# Changes to a nanobody against a PilZ domain-containing protein

The target was a PilZ domain-containing protein from Nitrospirota.

Target sequence: MDQAVTTTDRSPCPRNDRLDTMSAEKERKVRKARRVELRCTLRFSSGEIEGDATVTNISTSGCRAESDINMAEGLDVQVILQLPNQSLPVNVERASVRWVSGNAFGLSFNLFFPSERARLHTFLGHIK

Starting nanobody, numbered sequentially rather than by an antibody scheme: QVQLVESGGGLVQAGGSLRLSCAVSGRTPLNSFFGWFRQAPGKEREFVATIDRVFGNTLYADSVKGRFTISRDTAKNMVFLQMNSLKIEDTALYYCAVLQNPAGRNVFAPENYDYWGQGTQVTVSS

The predicted pose of the binder on its target:
Amino acid sequence: MDQAVTTTDRSPCPRNDRLDTMSAEKERKVRKARRVELRCTLRFSSGEIEGDATVTNISTSGCRAESDINMAEGLDVQVILQLPNQSLPVNVERASVRWVSGNAFGLSFNLFFPSERARLHTFLGHIK
Amino acid sequence: QVQLVESGGGLVQAGGSLRLSCAVSGRTPLNSFFGWFRQAPGKEREFVATIDRVFGNTLYADSVKGRFTISRDTAKNMVFLQMNSLKIEDTALYYCAVLQNPAGRNVFAPENYDYWGQGTQVTVSS
Repeated sequence: MDQAVTTTDRSPCPRNDRLDTMSAEKERKVRKARRVELRCTLRFSSGEIEGDATVTNISTSGCRAESDINMAEGLDVQVILQLPNQSLPVNVERASVRWVSGNAFGLSFNLFFPSERARLHTFLGHIK
Repeated sequence: QVQLVESGGGLVQAGGSLRLSCAVSGRTPLNSFFGWFRQAPGKEREFVATIDRVFGNTLYADSVKGRFTISRDTAKNMVFLQMNSLKIEDTALYYCAVLQNPAGRNVFAPENYDYWGQGTQVTVSS
């Protein structure tokens, strides 16, 4: 099964899941930042394990990356991004692997300090 | 949890060079910065240089750019400050420090750093 599985289709709201499905999708769509094609280095950590990956596209809510390390769907990682021409890396406190296809995988940025998200947003706004 | 031990200070003539070392023990998260700060008598502690743990991006105070170089040996968990073309005004107690998880905090501000060494004295004579 190589289809991407997104947790956004599963609204976790118990009583209002079905009623909030369209609302949740609207909220996701409103919050979803523009995806930018970009190649940069990402380093991830899960407990004692660290690894490198190459980002191939990114938004303020997630990215597509490639690594020689076998990623597992559902794995939570801390991520730091080396953005081009930036003197400080951008930190994502927690991201989750949403899908894996060969050496490629998708990350959802789950815990992202507002100041760090703002730095990424500003950077991406200068790229067409 | 993190301990820092500086070494390599001493007396040096103006125009000379000196290399400071900082042995780091203990675990640091991905989003950590290693910094050098200095404090001259009667003055506040001031930023000299910083390097991030993972990518090695460096930042320098304007007063030391082109003369000082911060670097790391990751295998030995060491941080260095190579100081060239030393001036009398570089005389100070030099501290190594670690900032963990800045969360947007200013990496130039000494009050944001979590762990500090005891410092090593650098004295530049004419």

All structures and outcomes here were computed predictions, and none was confirmed by experiment.

1. The first candidate carried N31S in CDR1, where the asparagine rested against target I80 and N91. For this variant, the predicted strength of binding persisted, and the starting design remained the parent. Serine kept the contact with N91 but lost I80, suggesting that the latter mattered little here.

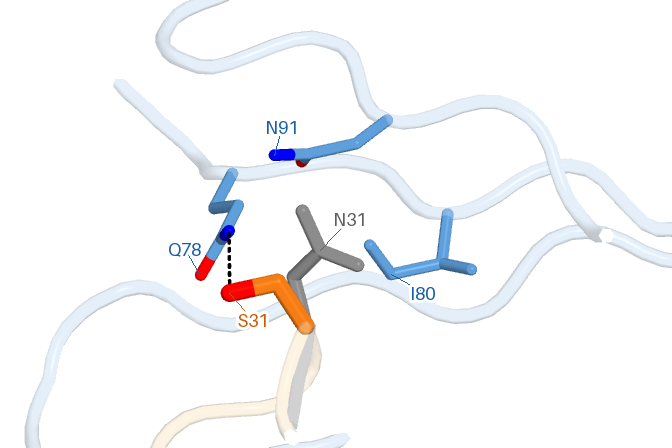
N31S is overlaid near target Q78, I80 and N91, with the old side chain gray, the new one orange and target residues blue. Dashes in these pictures mark polar contacts in a single prediction; only those that persist from model to model count as bonds in the text.

2. A103L enlarged a CDR3 alanine that touched target F113. With A103L in place, predicted binding fell, so alanine stayed. Leucine still touched F113 but gained no other partner, and its extra bulk may have been awkward to accommodate.

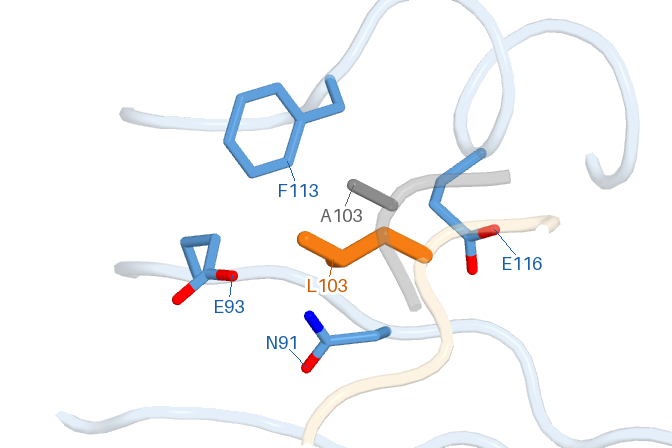
A103L is shown with target N91, E93, F113 and E116.

3. Next came L30F + N57Y. In CDR1, L30 lay across target strand residues R43, F44, S45, E50 and Q78, while N57 in CDR2 hydrogen-bonded to target Q82 and touched S87. This candidate was predicted to underperform the parent by far and was dropped. No reliable bound structure emerged, and either new ring could have crowded the interface.

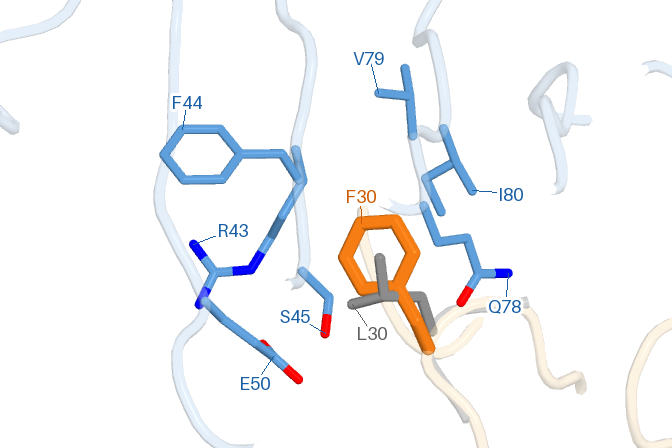
L30F is laid onto the parent's pose beside target R43, F44, S45, E50 and Q78.

4. D52W + V107W replaced a CDR2 aspartate touching target P89 and a CDR3 valine with no lasting target contact. The pair left the binder's modelled hold far looser and was discarded. The binder could not be placed with confidence, and either tryptophan might have disturbed its loops.

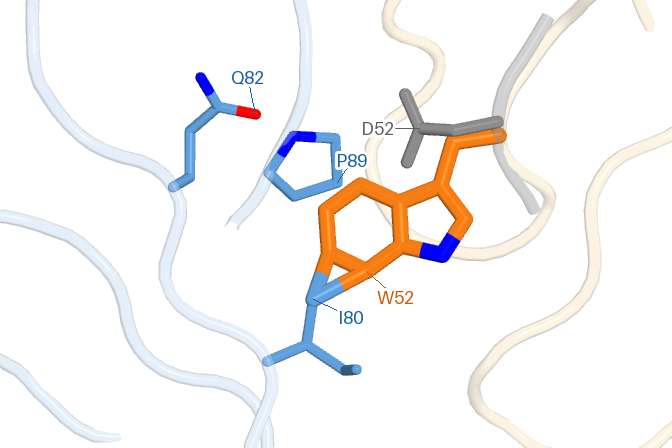
D52W appears with target I80, Q82 and P89.

5. F55R exchanged a CDR2 ring that nestled against target T41, I80, L81, Q82 and P89. Where this change was made, predicted affinity dropped sharply, and F55 was kept. The bound arrangement became uncertain, but a charged side chain plausibly suited this largely nonpolar patch poorly.

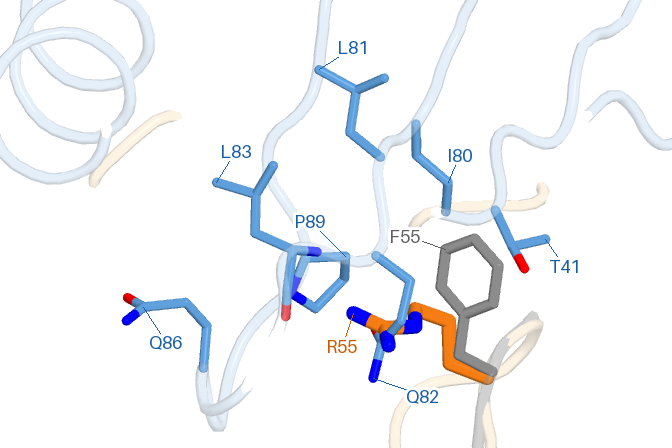
F55R is laid onto the parent's pose near target T41, I80, L81, Q82 and P89.

6. R53S removed a CDR2 arginine that formed a salt bridge with target E50. For this variant, the computed strength of binding shrank, and the parent stood. Serine found no steady partner, and binder L30 lost target F44, E50 and Q78. New contacts from binder F55, L59 and V107 apparently did not make up for the missing charge pair and packing.

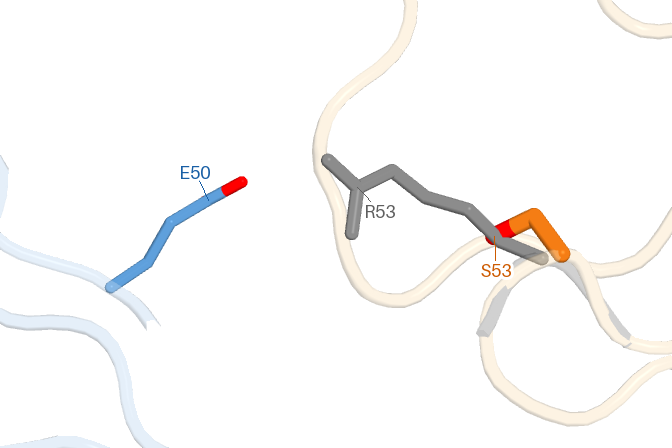
R53S is shown with target E50.

7. L30F + N57D changed the leucine lying across the target's strands and the asparagine bonded to target Q82. With both in place, predicted binding fell steeply, and neither was kept. There was no dependable structure to inspect. Sharing L30F with candidate 3 cast suspicion on the rigid ring, but both candidates had also lost N57.

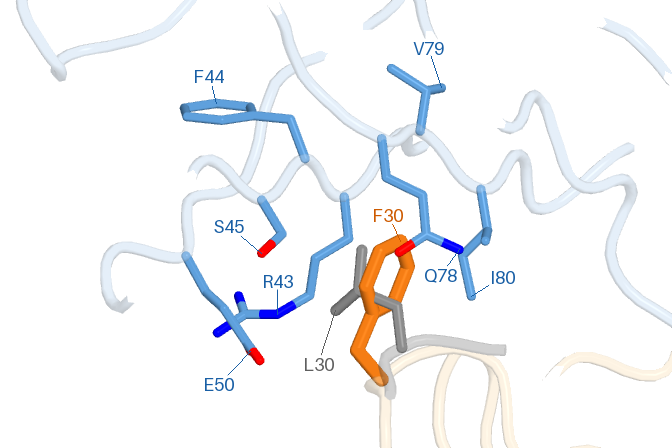
L30F is superimposed on the parent's pose near target R43, F44, S45, E50 and Q78.

8. N101S shortened a CDR3 residue that only grazed target Q78. The binder carrying it outperformed the parent in predicted binding and became the new parent. Serine merely brushed target E93, while binder N31 gained a hydrogen bond to target Q78 and binder F33 lost target P89. The benefit may have been indirect, with the smaller residue leaving Q78 free to pair with N31.

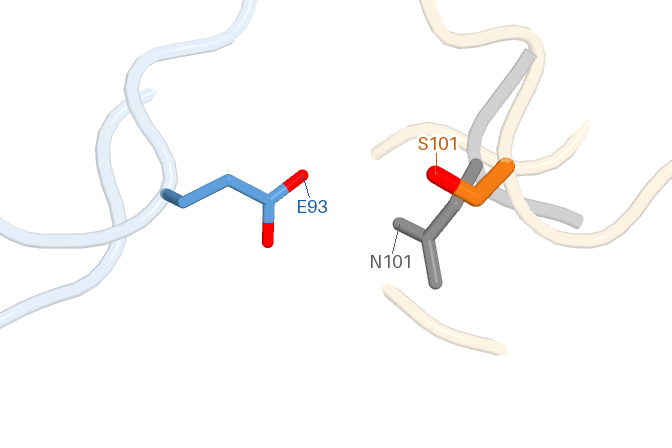
N101S is shown near target E93, with the old binder laid onto the new pose.

9. F33W + E111D altered a CDR1 ring touching target L88 and a CDR3 glutamate with no steady target partner. The pair left the modelled hold tighter, and both changes were carried forward. W33 covered target L88 and P89, although binder L59 lost L88. The broader ring on this nonpolar loop seemed the likelier cause, but neither change was tested alone.

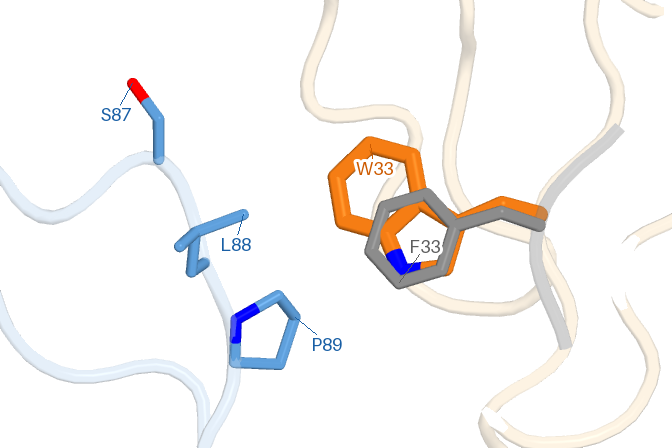
F33W appears with target S87, L88 and P89.

10. S101N restored asparagine where serine had brushed target E93. With this reversal, predicted affinity slipped, so S101 stayed. Asparagine again grazed target Q78 and no other contact shifted, so the contacts did little to explain the repeated preference for serine.

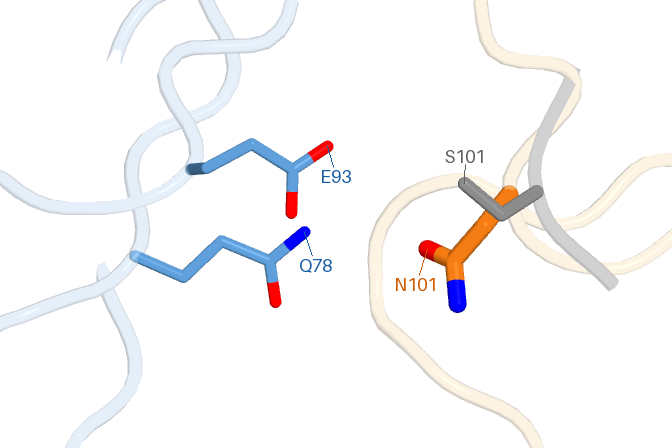
S101N is shown with target Q78 and E93.

11. F55S put serine in place of the ring lying against target T41, I80, L81, Q82 and P89. For this variant, the expected strength of binding shrank greatly, and the parent was retained. No trustworthy pose was found. Together with F55R, this suggested that the patch needed a large nonpolar partner.

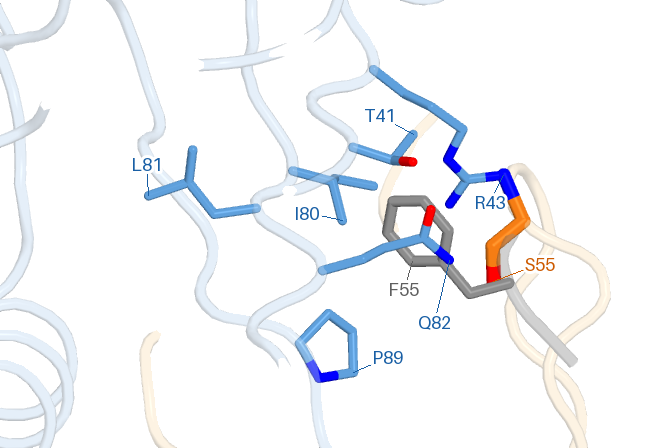
F55S appears with target T41, I80, L81, Q82 and P89.

12. N31I replaced the asparagine that now hydrogen-bonded to target Q78 and touched N91. With N31I in place, predicted binding fell a long way, and the change was dropped. The complex could not be modelled reliably. Since serine had been tolerated in an earlier parent, a branched, nonpolar side chain probably fitted badly between these target amides.

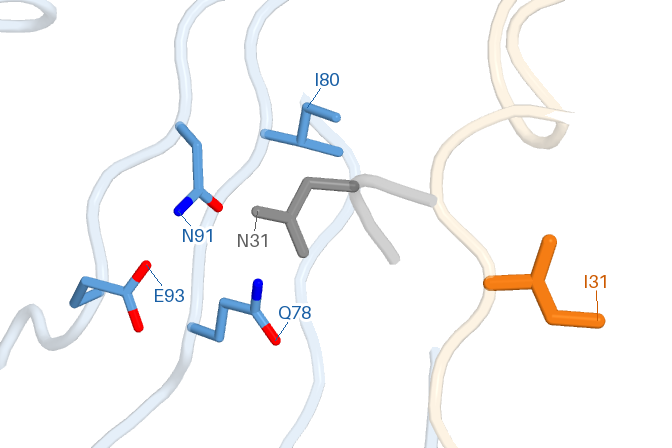
N31I is laid onto the parent's pose near target Q78, I80, N91 and E93.

13. R53L replaced the arginine that paired with target E50 while lying near the like charge of target R43. This candidate greatly underperformed the parent in predicted binding and was set aside. Its placement was uncertain. The salt bridge presumably outweighed any repulsion, and leucine may have suited these charged surroundings even less than serine had.

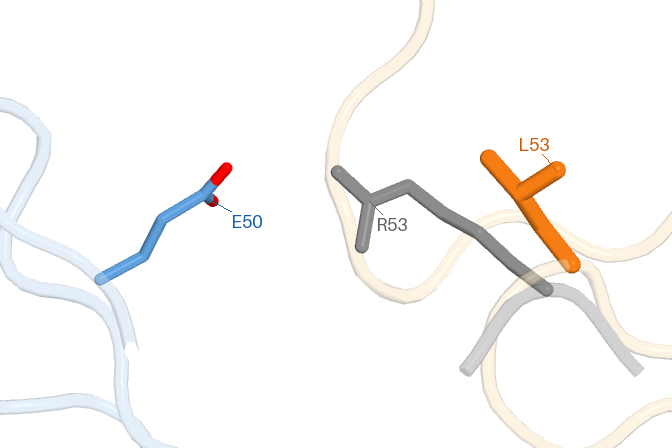
R53L is shown with target E50.

14. L30H + N31L changed two neighbours: the leucine spanning the target's strands, by now including I80, and the asparagine bonded to target Q78. Together they left the computed hold far looser and were not kept. No convincing complex emerged. Leucine at 31 may have repeated the trouble with isoleucine, though the polar ring at 30 could also have contributed.

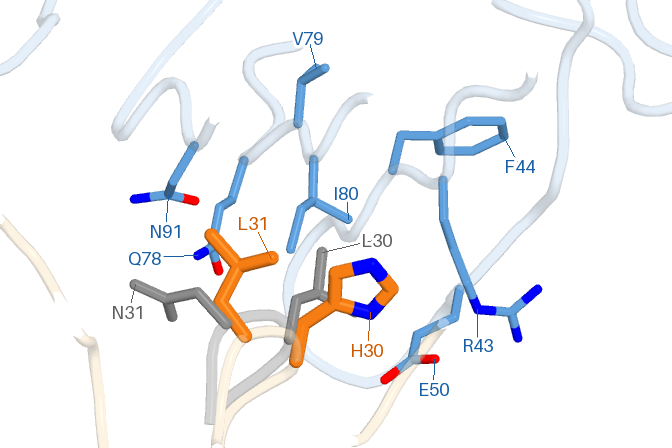
L30H + N31L is laid onto the parent's pose near target R43, E50, Q78, I80 and N91.

15. V54I added one carbon to a CDR2 valine seated against target R43 and I80. Where this change was made, predicted affinity plunged, and valine stayed. Without a reliable pose the cause remained open, but so large an effect from so small an addition suggested a snug site.

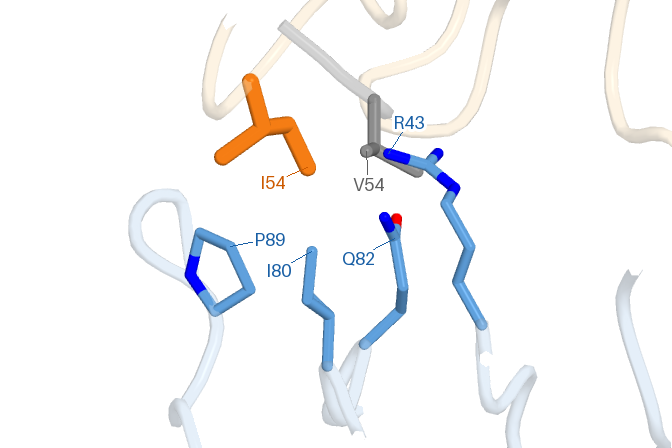
V54I appears with target R43, I80, Q82 and P89.

16. L30M exchanged the leucine touching target R43, F44, S45, E50, Q78 and I80. For this variant, the predicted strength of binding grew, and it became the parent. Methionine kept all those partners and added V79, probably because its flexible, unbranched chain reached farther along the strands. Binder N31 moved its hydrogen bond from target Q78 to N91, binder A103 gained target N91 and E116, and binder F55 lost target L81.

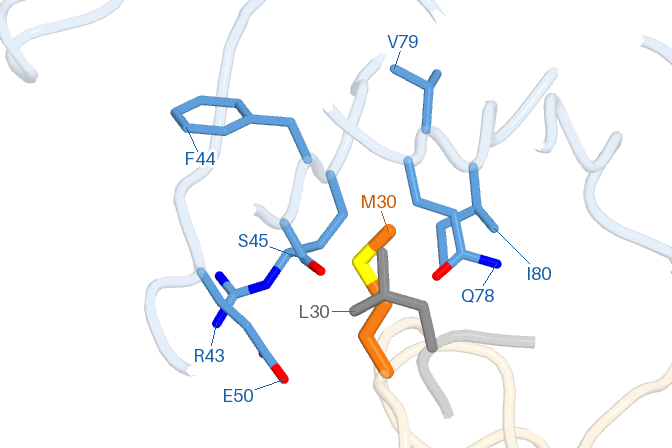
L30M is shown with target R43, F44, S45, E50, Q78, V79 and I80.

17. R53N + G104H changed the arginine paired with target E50 and a CDR3 glycine whose backbone hydrogen-bonded to E116 in a target helix. With both in place, predicted binding fell, and the parent stood. Neither new residue held a steady contact, and binder A103 lost target N91 and E116, although binder N57 gained a hydrogen bond to the backbone of target S87. Either change could have been responsible.

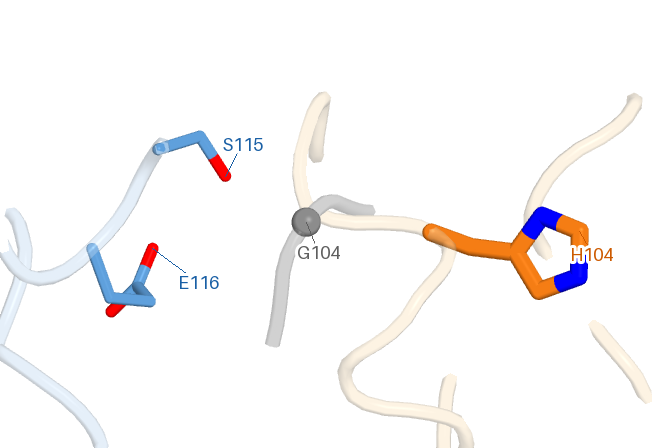
G104H appears with target S115 and E116.

18. N57P replaced the asparagine that hydrogen-bonded to target Q82 and leaned on S87. The binder carrying it fell far short of the parent in predicted binding, so N57 stayed. No dependable pose resulted. Proline could not offer the same hydrogen bond and may also have distorted CDR2.

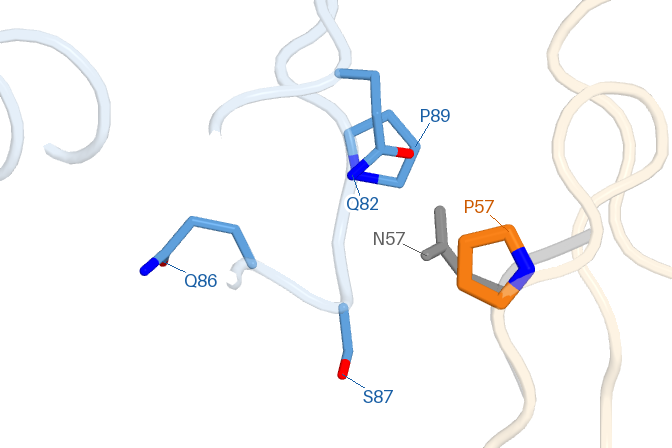
N57P is laid onto the parent's pose near target Q82, Q86, S87 and P89.

The best design overall was candidate 16, which carried L30M + F33W + N101S + E111D. It was predicted to bind far better than the start, and its interface was modelled with confidence.

Final sequence: QVQLVESGGGLVQAGGSLRLSCAVSGRTPMNSWFGWFRQAPGKEREFVATIDRVFGNTLYADSVKGRFTISRDTAKNMVFLQMNSLKIEDTALYYCAVLQSPAGRNVFAPDNYDYWGQGTQVTVSS

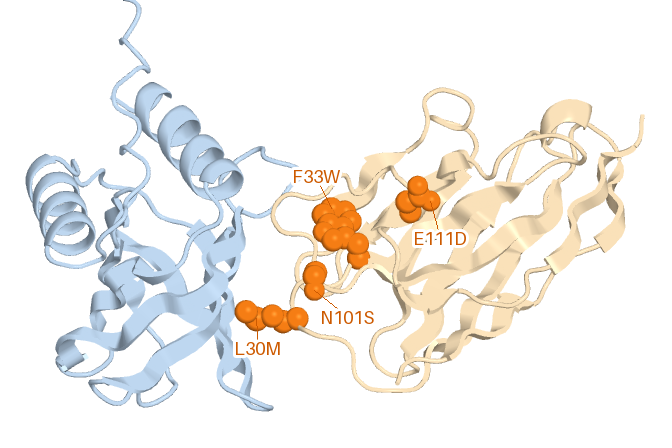
The whole final complex is shown with the target pale blue, the binder pale orange and side chains that differ from the start as orange spheres.

The predictions favored a binder that covered the target's strands and adjoining loop with closely fitted nonpolar side chains. That meant flexible methionine at 30, compact valine at 54 and phenylalanine at 55, all meeting target I80, and probably tryptophan at 33 over target L88 and P89.

Around these, they favored arginine at 53 to pair with target E50, a small polar residue at 31 near target N91, and asparagine at 57 facing target Q82. In CDR3 they preferred serine at 101 and alanine at 103 beside target F113. Binder G104 bonded to target E116, though its contribution was never isolated.

The predictions argued against removing the ring at 55 or the charge at 53, enlarging 54 or 103, and placing isoleucine at 31 or proline at 57. Rings at 30 and tryptophans at 52 and 107 also fared poorly, but were tried only in paired changes.